Client: The target is 21K from Gammaproteobacteria: MDSSQLPKLGEGDYYWKDLMGCQVVTTEGYGLGKVIDMMETGSNDVLVIKANLKDAFGIKERLVPFLDGQVIKKVDLATRTIEVDWDPGF

The starting antibody Fv, numbered sequentially along each chain, is: VH: EVQLVESGGGLVQPDGSLRLSCAVSGYTDLNSYFMNWIRQAPGKGLEWVASVLFDLFKRYNPSVKGRITISRDDSKNTFYLQMNSLRAEDTAVYYCARSSVSSTRKGFDVWGQGTLVTVSS VL: DIQLTQSPSSLSASVGDRVTITCRASQSITFGSRNSLNWYQQKPGKAPKLLIYAASTLQSGVPSRFSGSGSGTDFTLTISSLQPEDFATYYCQQHYSSINTFGQGTKVEIK

A model of the two together, with the target as the first chain:
Amino acid sequence: MDSSQLPKLGEGDYYWKDLMGCQVVTTEGYGLGKVIDMMETGSNDVLVIKANLKDAFGIKERLVPFLDGQVIKKVDLATRTIEVDWDPGF
Amino acid sequence: EVQLVESGGGLVQPDGSLRLSCAVSGYTDLNSYFMNWIRQAPGKGLEWVASVLFDLFKRYNPSVKGRITISRDDSKNTFYLQMNSLRAEDTAVYYCARSSVSSTRKGFDVWGQGTLVTVSS
Amino acid sequence: DIQLTQSPSSLSASVGDRVTITCRASQSITFGSRNSLNWYQQKPGKAPKLLIYAASTLQSGVPSRFSGSGSGTDFTLTISSLQPEDFATYYCQQHYSSINTFGQGTKVEIK
């Protein structure tokens, strides 16, 4: 069973403040960094992620779209972790 | 079934401009796919040109930097390639293709038929 | 940019032959267990068709005589028993970073 419990941001049940500081990890276990901001777009909200200092791809900041189910696989506010299906080199 | 149809190709003079369109038909969640432009000069191999998701996540081949802009009209199922300062080496068939946002399924799995751009004096 | 070099540039083979095409990347395109390498078939006058993604995963609808293998910098496309409809040009493509590149292509001709 996938994580159908993940709430969509656009459905109004979560505030940006609740996602701040969450660790973002890929489904393959790679740490993308920490959420430092959210962006609104015409299509979807976007996580702004500060990458770890020794990032394997040399990236300092990542944008990850908040696409529930497609990209966002799990949001665990108790552990402050967001699991994503996202290419770490993008 | 998802289909992609390119249009807007044709004959253009050097230094000219051209806008290509890629129309998407059939059921698809466009937010789950990058849209890409790939070109092929006559008798040559494939060259990736640009990618876009949401008209926000954009990437370009360095060879076209500053001359080409990819975009998406959020109100339509249509993607564009604006080409400026065209050169003879831009002569090619231009394909649009989609790729999943999923990191494990990033192949270009649906392609259009291509549209020919000819840059000649 | 990550350059991909295919070998050979062209080959001739008979129906039933086992055909092997290699793709070498100028740097590793593997991260953990993920291989950012795809293979395409293109017939004259047609758009390319995805055969294999993630180095070894067969795209839906592609015959099982096609297979892919490799990791790091060295990747292989194999056709186990060449068929007349396999006459085409084959391309590898990487997406390890935000810049995509293709190999130069391998033309497979039937003797």

Consultant: All structures and binding effects here are computed predictions, not measurements.

Client: The first trial is H:T104->S, with H: and L: marking the binder's heavy and light chains. This CDR-H3 threonine only grazes E28 and D85, unprefixed like all target residues. Does the substitution compromise recognition?

Consultant: No, predicted recognition improves, and this becomes the parent. The serine hydrogen-bonds to D85 through both backbone and side chain. H:S102 switches from D85 to the Q70 backbone, and H:K106 gains a salt bridge with D87. Losing the methyl probably lets the loop settle against these acidic residues.

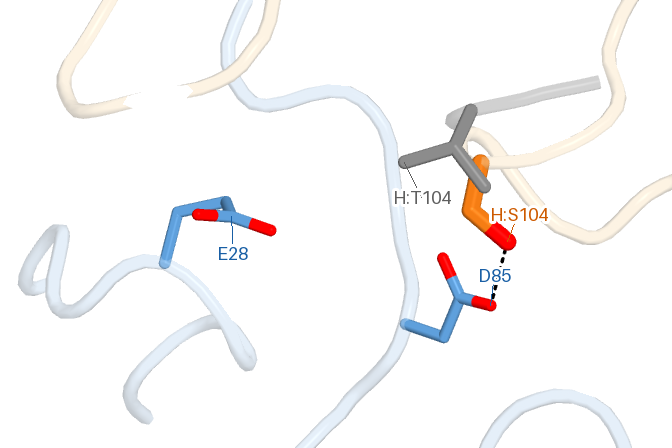
H:T104->S near E28 and D85, with the old side chain gray, the new one orange and target residues blue. These views use one predicted model apiece and draw its polar contacts as dashes; the text counts only contacts that most of the models share.

Client: H:V101 in CDR-H3 rests against L67 and V71. Is binding preserved, improved or reduced following H:V101->I?

Consultant: Reduced, by prediction. Isoleucine keeps V71 but trades L67 for W86, while H:F34 loses W86 and H:S104 loses its backbone bond to D85. Even one extra carbon seems to displace neighbors.

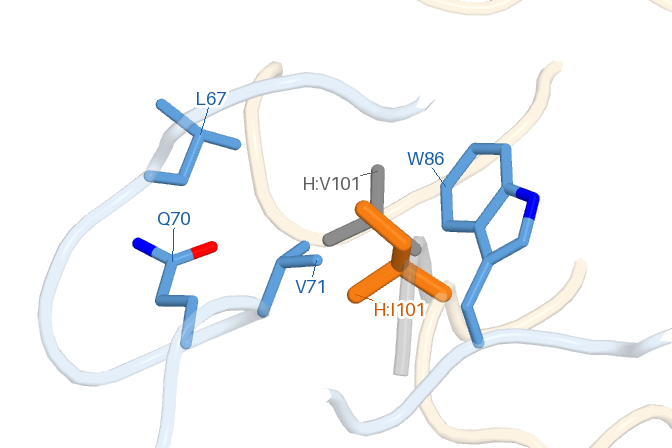
H:V101->I with L67, Q70, V71 and W86.

Client: H:R59 in CDR-H2 lies against F90. What happens to binding with H:R59->A?

Consultant: Predicted binding stays about level, so the parent stands. Alanine still touches F90, suggesting that nonpolar contact matters more here than charge.

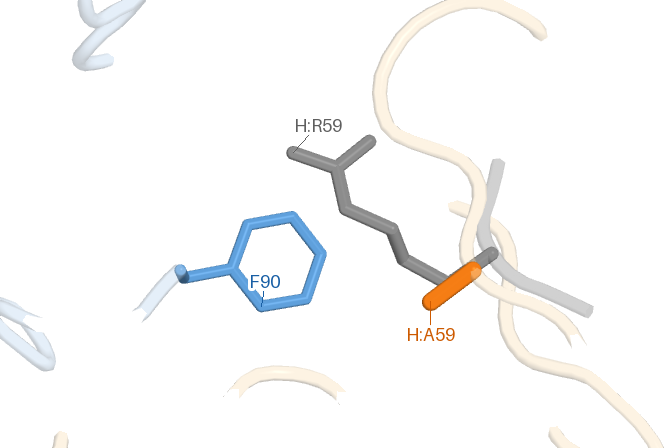
H:R59->A beside F90.

Client: I need a binder at least as good as the parent. Does H:V101->R, replacing the valine against L67 and V71, clear that bar?

Consultant: No, it is predicted to fall far short. Arginine keeps V71 and hydrogen-bonds to the backbones of Q70 and D85, but L67 is lost. So are the contacts of H:S32 with Q70, H:F34 with W86 and H:F54 with N44. A long, charged side chain apparently disrupts this snug hydrophobic site.

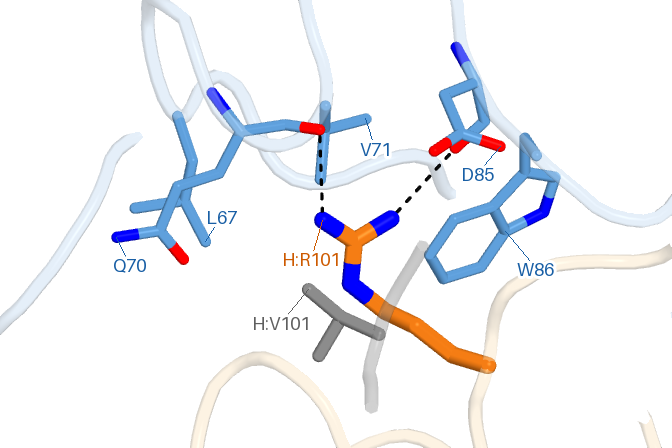
H:V101->R with L67, Q70, V71, D85 and W86.

Client: Does H:R59->N, at the arginine touching F90, compromise recognition?

Consultant: Yes, predicted recognition suffers. Asparagine finds no stable target contact. Alanine and arginine's aliphatic stem can both lie against the ring, which a short polar amide probably does less well.

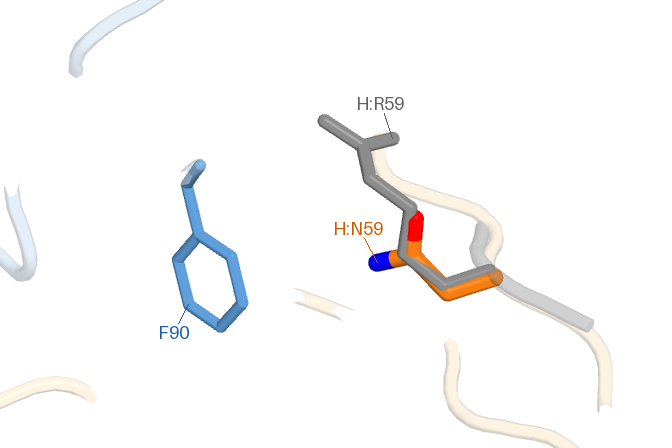
H:R59->N beside F90.

Client: H:S102 in CDR-H3 hydrogen-bonds to the Q70 backbone. How does binding fare following H:S102->G?

Consultant: It is reduced in the prediction. Glycine merely brushes D85, and both the Q70 bond and H:K106's salt bridge with D87 disappear. Removing the hydroxyl and adding flexibility may loosen the loop.

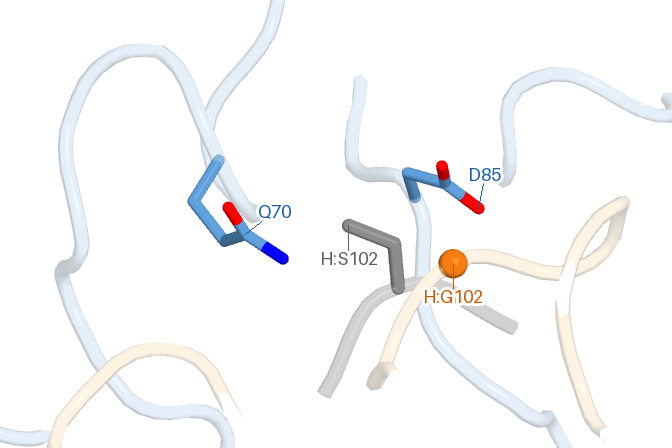
H:S102->G with Q70 and D85.

Client: H:S104 holds D85 through backbone and side chain. What happens with H:S104->R?

Consultant: Binding is expected to deteriorate. Arginine forms a salt bridge with E28 but gives up both D85 bonds, and H:S102 leaves Q70 for D85. Short hydrogen bonds seem worth more here than a long-reaching charge pair.

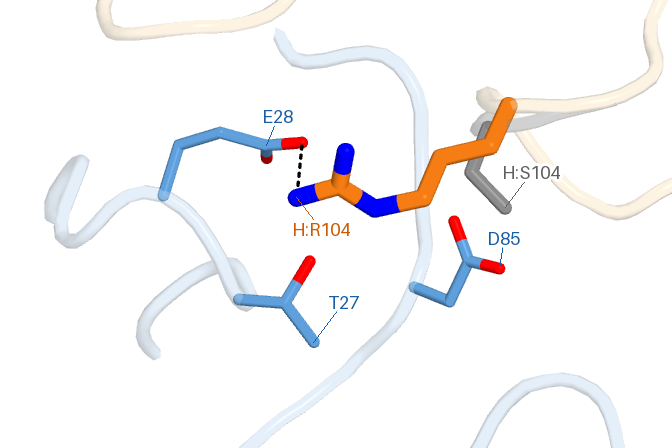
H:S104->R with T27, E28 and D85.

Client: L:R34 in CDR-L1 leans on E28. Is L:R34->T at least as good as the parent?

Consultant: No, the prediction falls short. Threonine and the L:S33 backbone both hydrogen-bond to E28, yet H:S104 loses D85 and H:S102 loses Q70. The long, positive arginine may help hold CDR-H3 against this acidic surface.

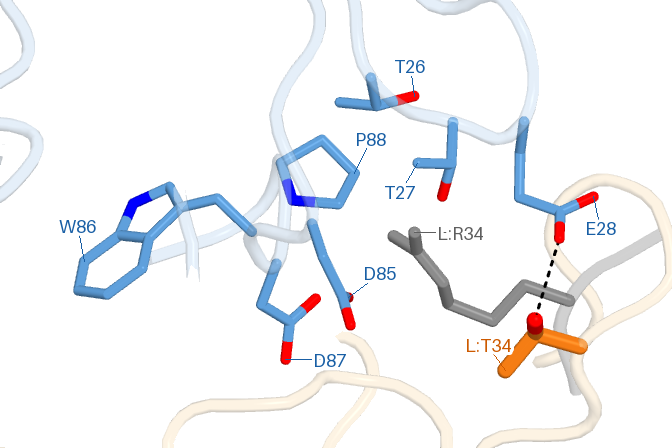
L:R34->T with T26, T27, E28 and D85 through P88.

Client: L:S98 in CDR-L3 sits against F90. Does L:S98->H compromise recognition?

Consultant: Yes, according to the prediction. Histidine makes a backbone-to-backbone bond with G89 but loses the F90 contact, and again H:S104 releases D85 and H:S102 releases Q70. The larger ring may shift how the binder sits.

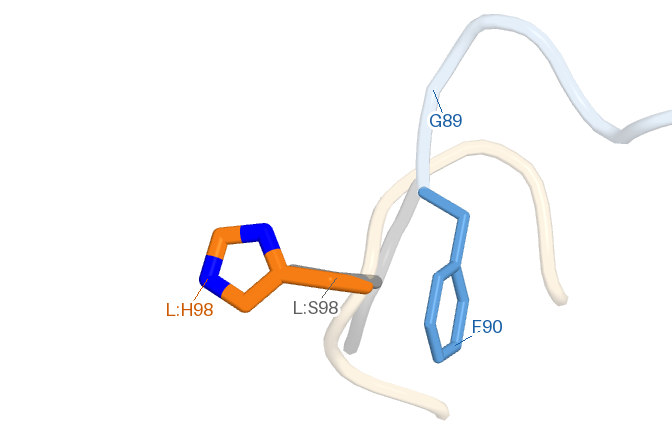
L:S98->H with G89 and F90.

Client: H:F34 in CDR-H1 contacts W86 and F90. Is binding preserved, improved or reduced following H:F34->R?

Consultant: Greatly reduced, by prediction. The complex has no reliably modelled arrangement, so I cannot describe new contacts. Putting a charge into this aromatic cluster probably undermines a central anchor.

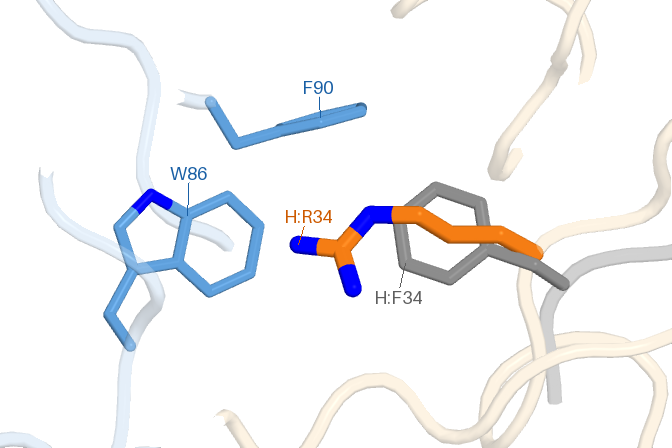
H:F34->R with W86 and F90.

Client: H:S103 in CDR-H3 bonds to D85 through backbone and side chain, and touches W86 and D87. What happens with H:S103->A?

Consultant: Predicted binding improves, giving a new parent. Alanine keeps the backbone bond and the contacts with W86 and D87. The hydroxyl appears dispensable, perhaps because H:S104 already offers one to D85, and a methyl suits the neighboring tryptophan.

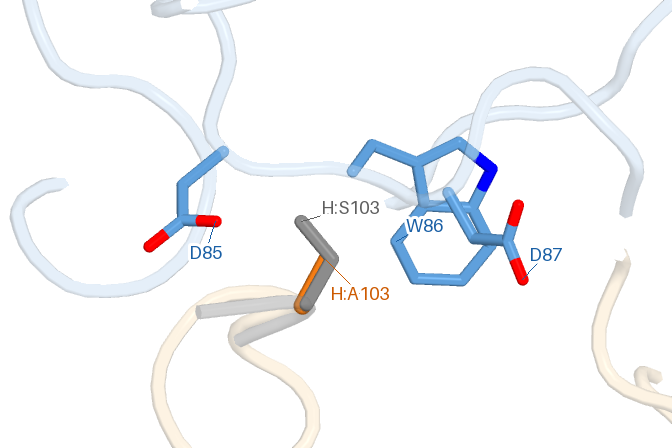
H:S103->A with D85, W86 and D87.

Client: In this parent, H:K106 in CDR-H3 only skims D87 and F90. Does H:K106->R meet my bar?

Consultant: Yes, it roughly matches in the prediction, but is not carried forward. Arginine forms a salt bridge with D87, while H:R59 loses a bond to the F90 backbone and L:F31 loses F57. These changes may cancel out.

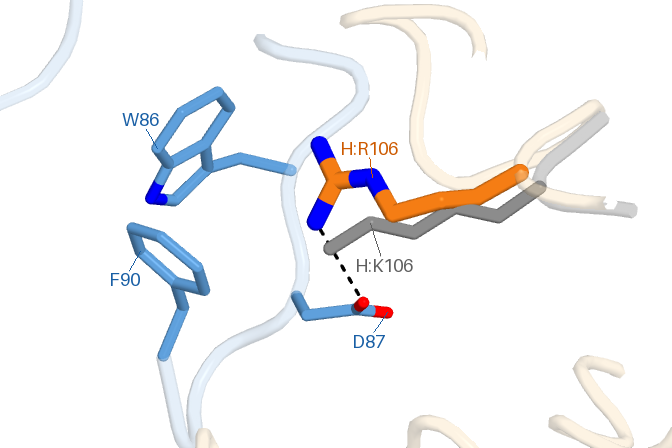
H:K106->R with W86, D87 and F90.

Client: L:S98 now bonds to D87 through backbone and side chain, besides touching F90. Does L:S98->R compromise recognition?

Consultant: Yes, predicted recognition is compromised. Arginine lies against F90 and bonds to its backbone, but both D87 bonds go. Despite its complementary charge, it is probably too long to take serine's place.

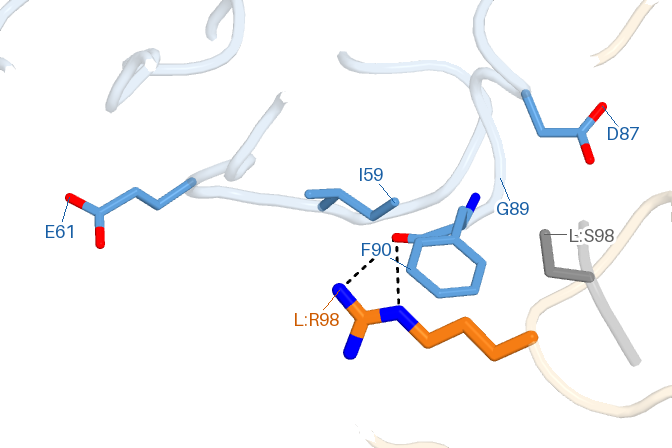
L:S98->R with I59, E61, D87, G89 and F90.

Client: And how does binding fare following L:S98->I, at that same serine against D87 and F90?

Consultant: It is predicted to drop sharply. Isoleucine loses both partners and hardly reaches G89, and L:F31 loses F57. All three larger residues do worse than serine, and this branched one, unable to hydrogen-bond through its side chain, seems least suited.

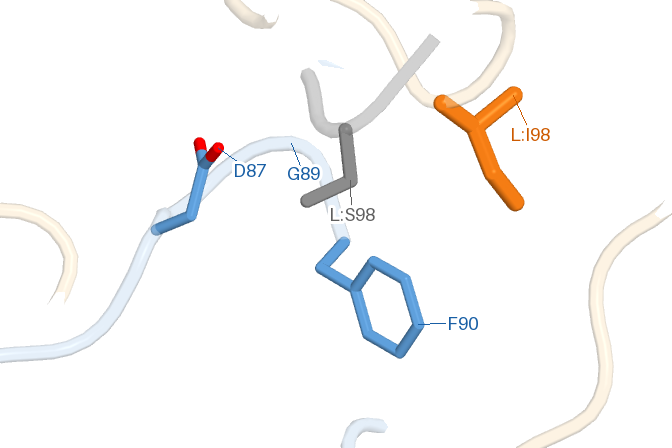
L:S98->I with D87, G89 and F90.

Client: L:F31 in CDR-L1 nestles against Y30, F57 and P88. What happens with L:F31->L?

Consultant: Binding is expected to improve, and this becomes the parent. Leucine touches the same three residues, so the contacts do not explain the gain. A smaller hydrophobic side chain may simply fit more comfortably.

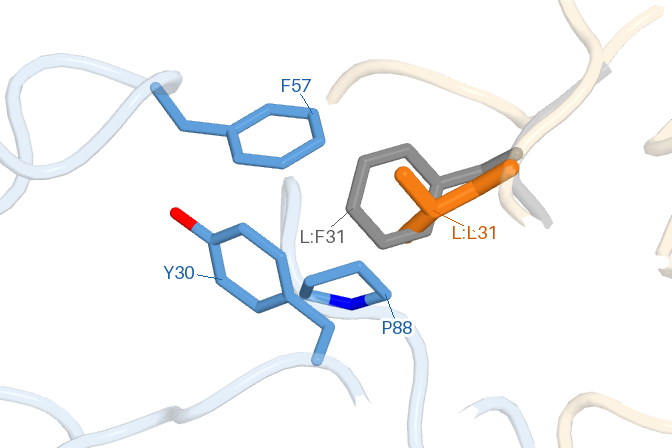
L:F31->L with Y30, F57 and P88.

Client: H:A103 makes backbone hydrogen bonds to D85 and touches W86 and D87. Is H:A103->I at least as good as the parent?

Consultant: No, it is predicted to fall short. Isoleucine adds packing against D85 but loses the backbone-to-backbone bond. Although L:S98 gains bonds to D87, H:K106 and L:H95 lose theirs, and H:N31 releases N44. The bulk probably prevents the close approach alanine allows.

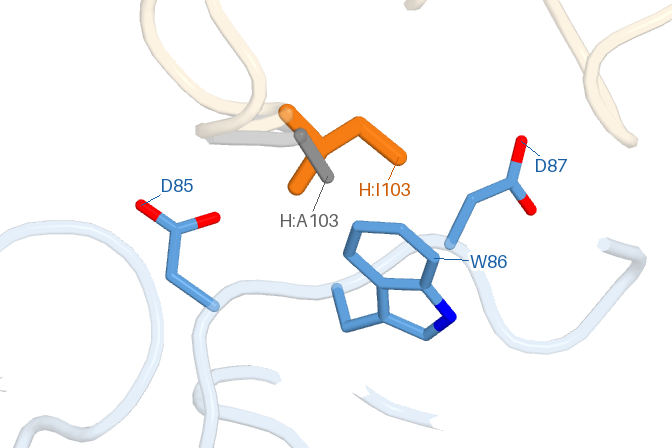
H:A103->I with D85, W86 and D87.

Client: H:F57 in CDR-H2 spans V46, L63, V64, P65, W86 and F90. Does H:F57->I compromise recognition?

Consultant: No, predicted recognition is essentially unaffected, and the parent stays. Isoleucine keeps only L63 and F90, but H:L53 picks up P65 and H:F54 picks up T41. Those neighbors seem to compensate.

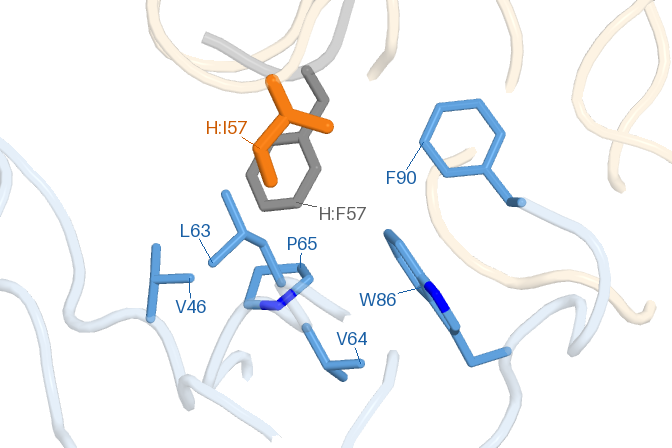
H:F57->I with V46, L63, V64, P65, W86 and F90.

Client: Which design is best overall?

Consultant: The one carrying H:T104->S/H:S103->A/L:F31->L, which is predicted to bind far better than the start, with a confidently modelled interface: VH: EVQLVESGGGLVQPDGSLRLSCAVSGYTDLNSYFMNWIRQAPGKGLEWVASVLFDLFKRYNPSVKGRITISRDDSKNTFYLQMNSLRAEDTAVYYCARSSVSASRKGFDVWGQGTLVTVSS VL: DIQLTQSPSSLSASVGDRVTITCRASQSITLGSRNSLNWYQQKPGKAPKLLIYAASTLQSGVPSRFSGSGSGTDFTLTISSLQPEDFATYYCQQHYSSINTFGQGTKVEIK

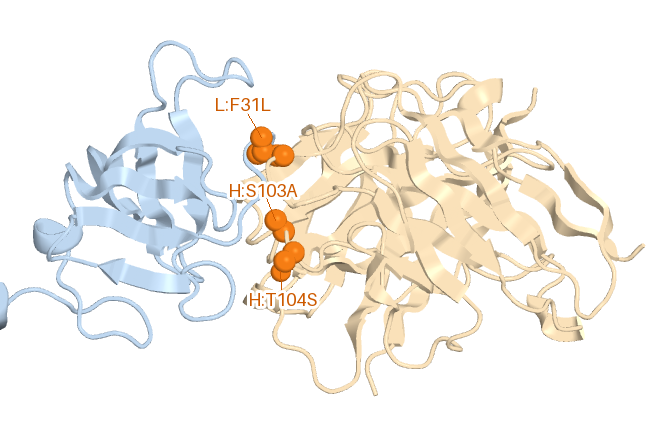
The final complex, with the target pale blue, the binder pale orange and side chains that differ from the start as orange spheres.

Client: What does this target want from a binder?

Consultant: The predictions favor hydrophobic cover for W86, F90 and the nearby patch around L63 and P65. That means phenylalanine at H:34, phenylalanine or isoleucine at H:57, and some nonpolar contact with F90 from H:59. H:F54 extends the cover to L67, though it is never varied. Valine suits H:101 against L67 and V71, and leucine suits L:31 against Y30, F57 and P88.

Along D85 to F90, they favor small residues that allow close hydrogen bonding, namely alanine at H:103 and serine at H:104 and L:98, with serine at H:102 holding the Q70 backbone. Positive charge fits at L:34, facing E28 and D85, and at H:106, facing D87.

They disfavor arginine at H:34 and H:101, asparagine at H:59, glycine at H:102, threonine at L:34, and extra bulk at H:101, H:103, H:104 or L:98. A new salt bridge or hydrogen bond is a poor trade when it displaces the contacts around it.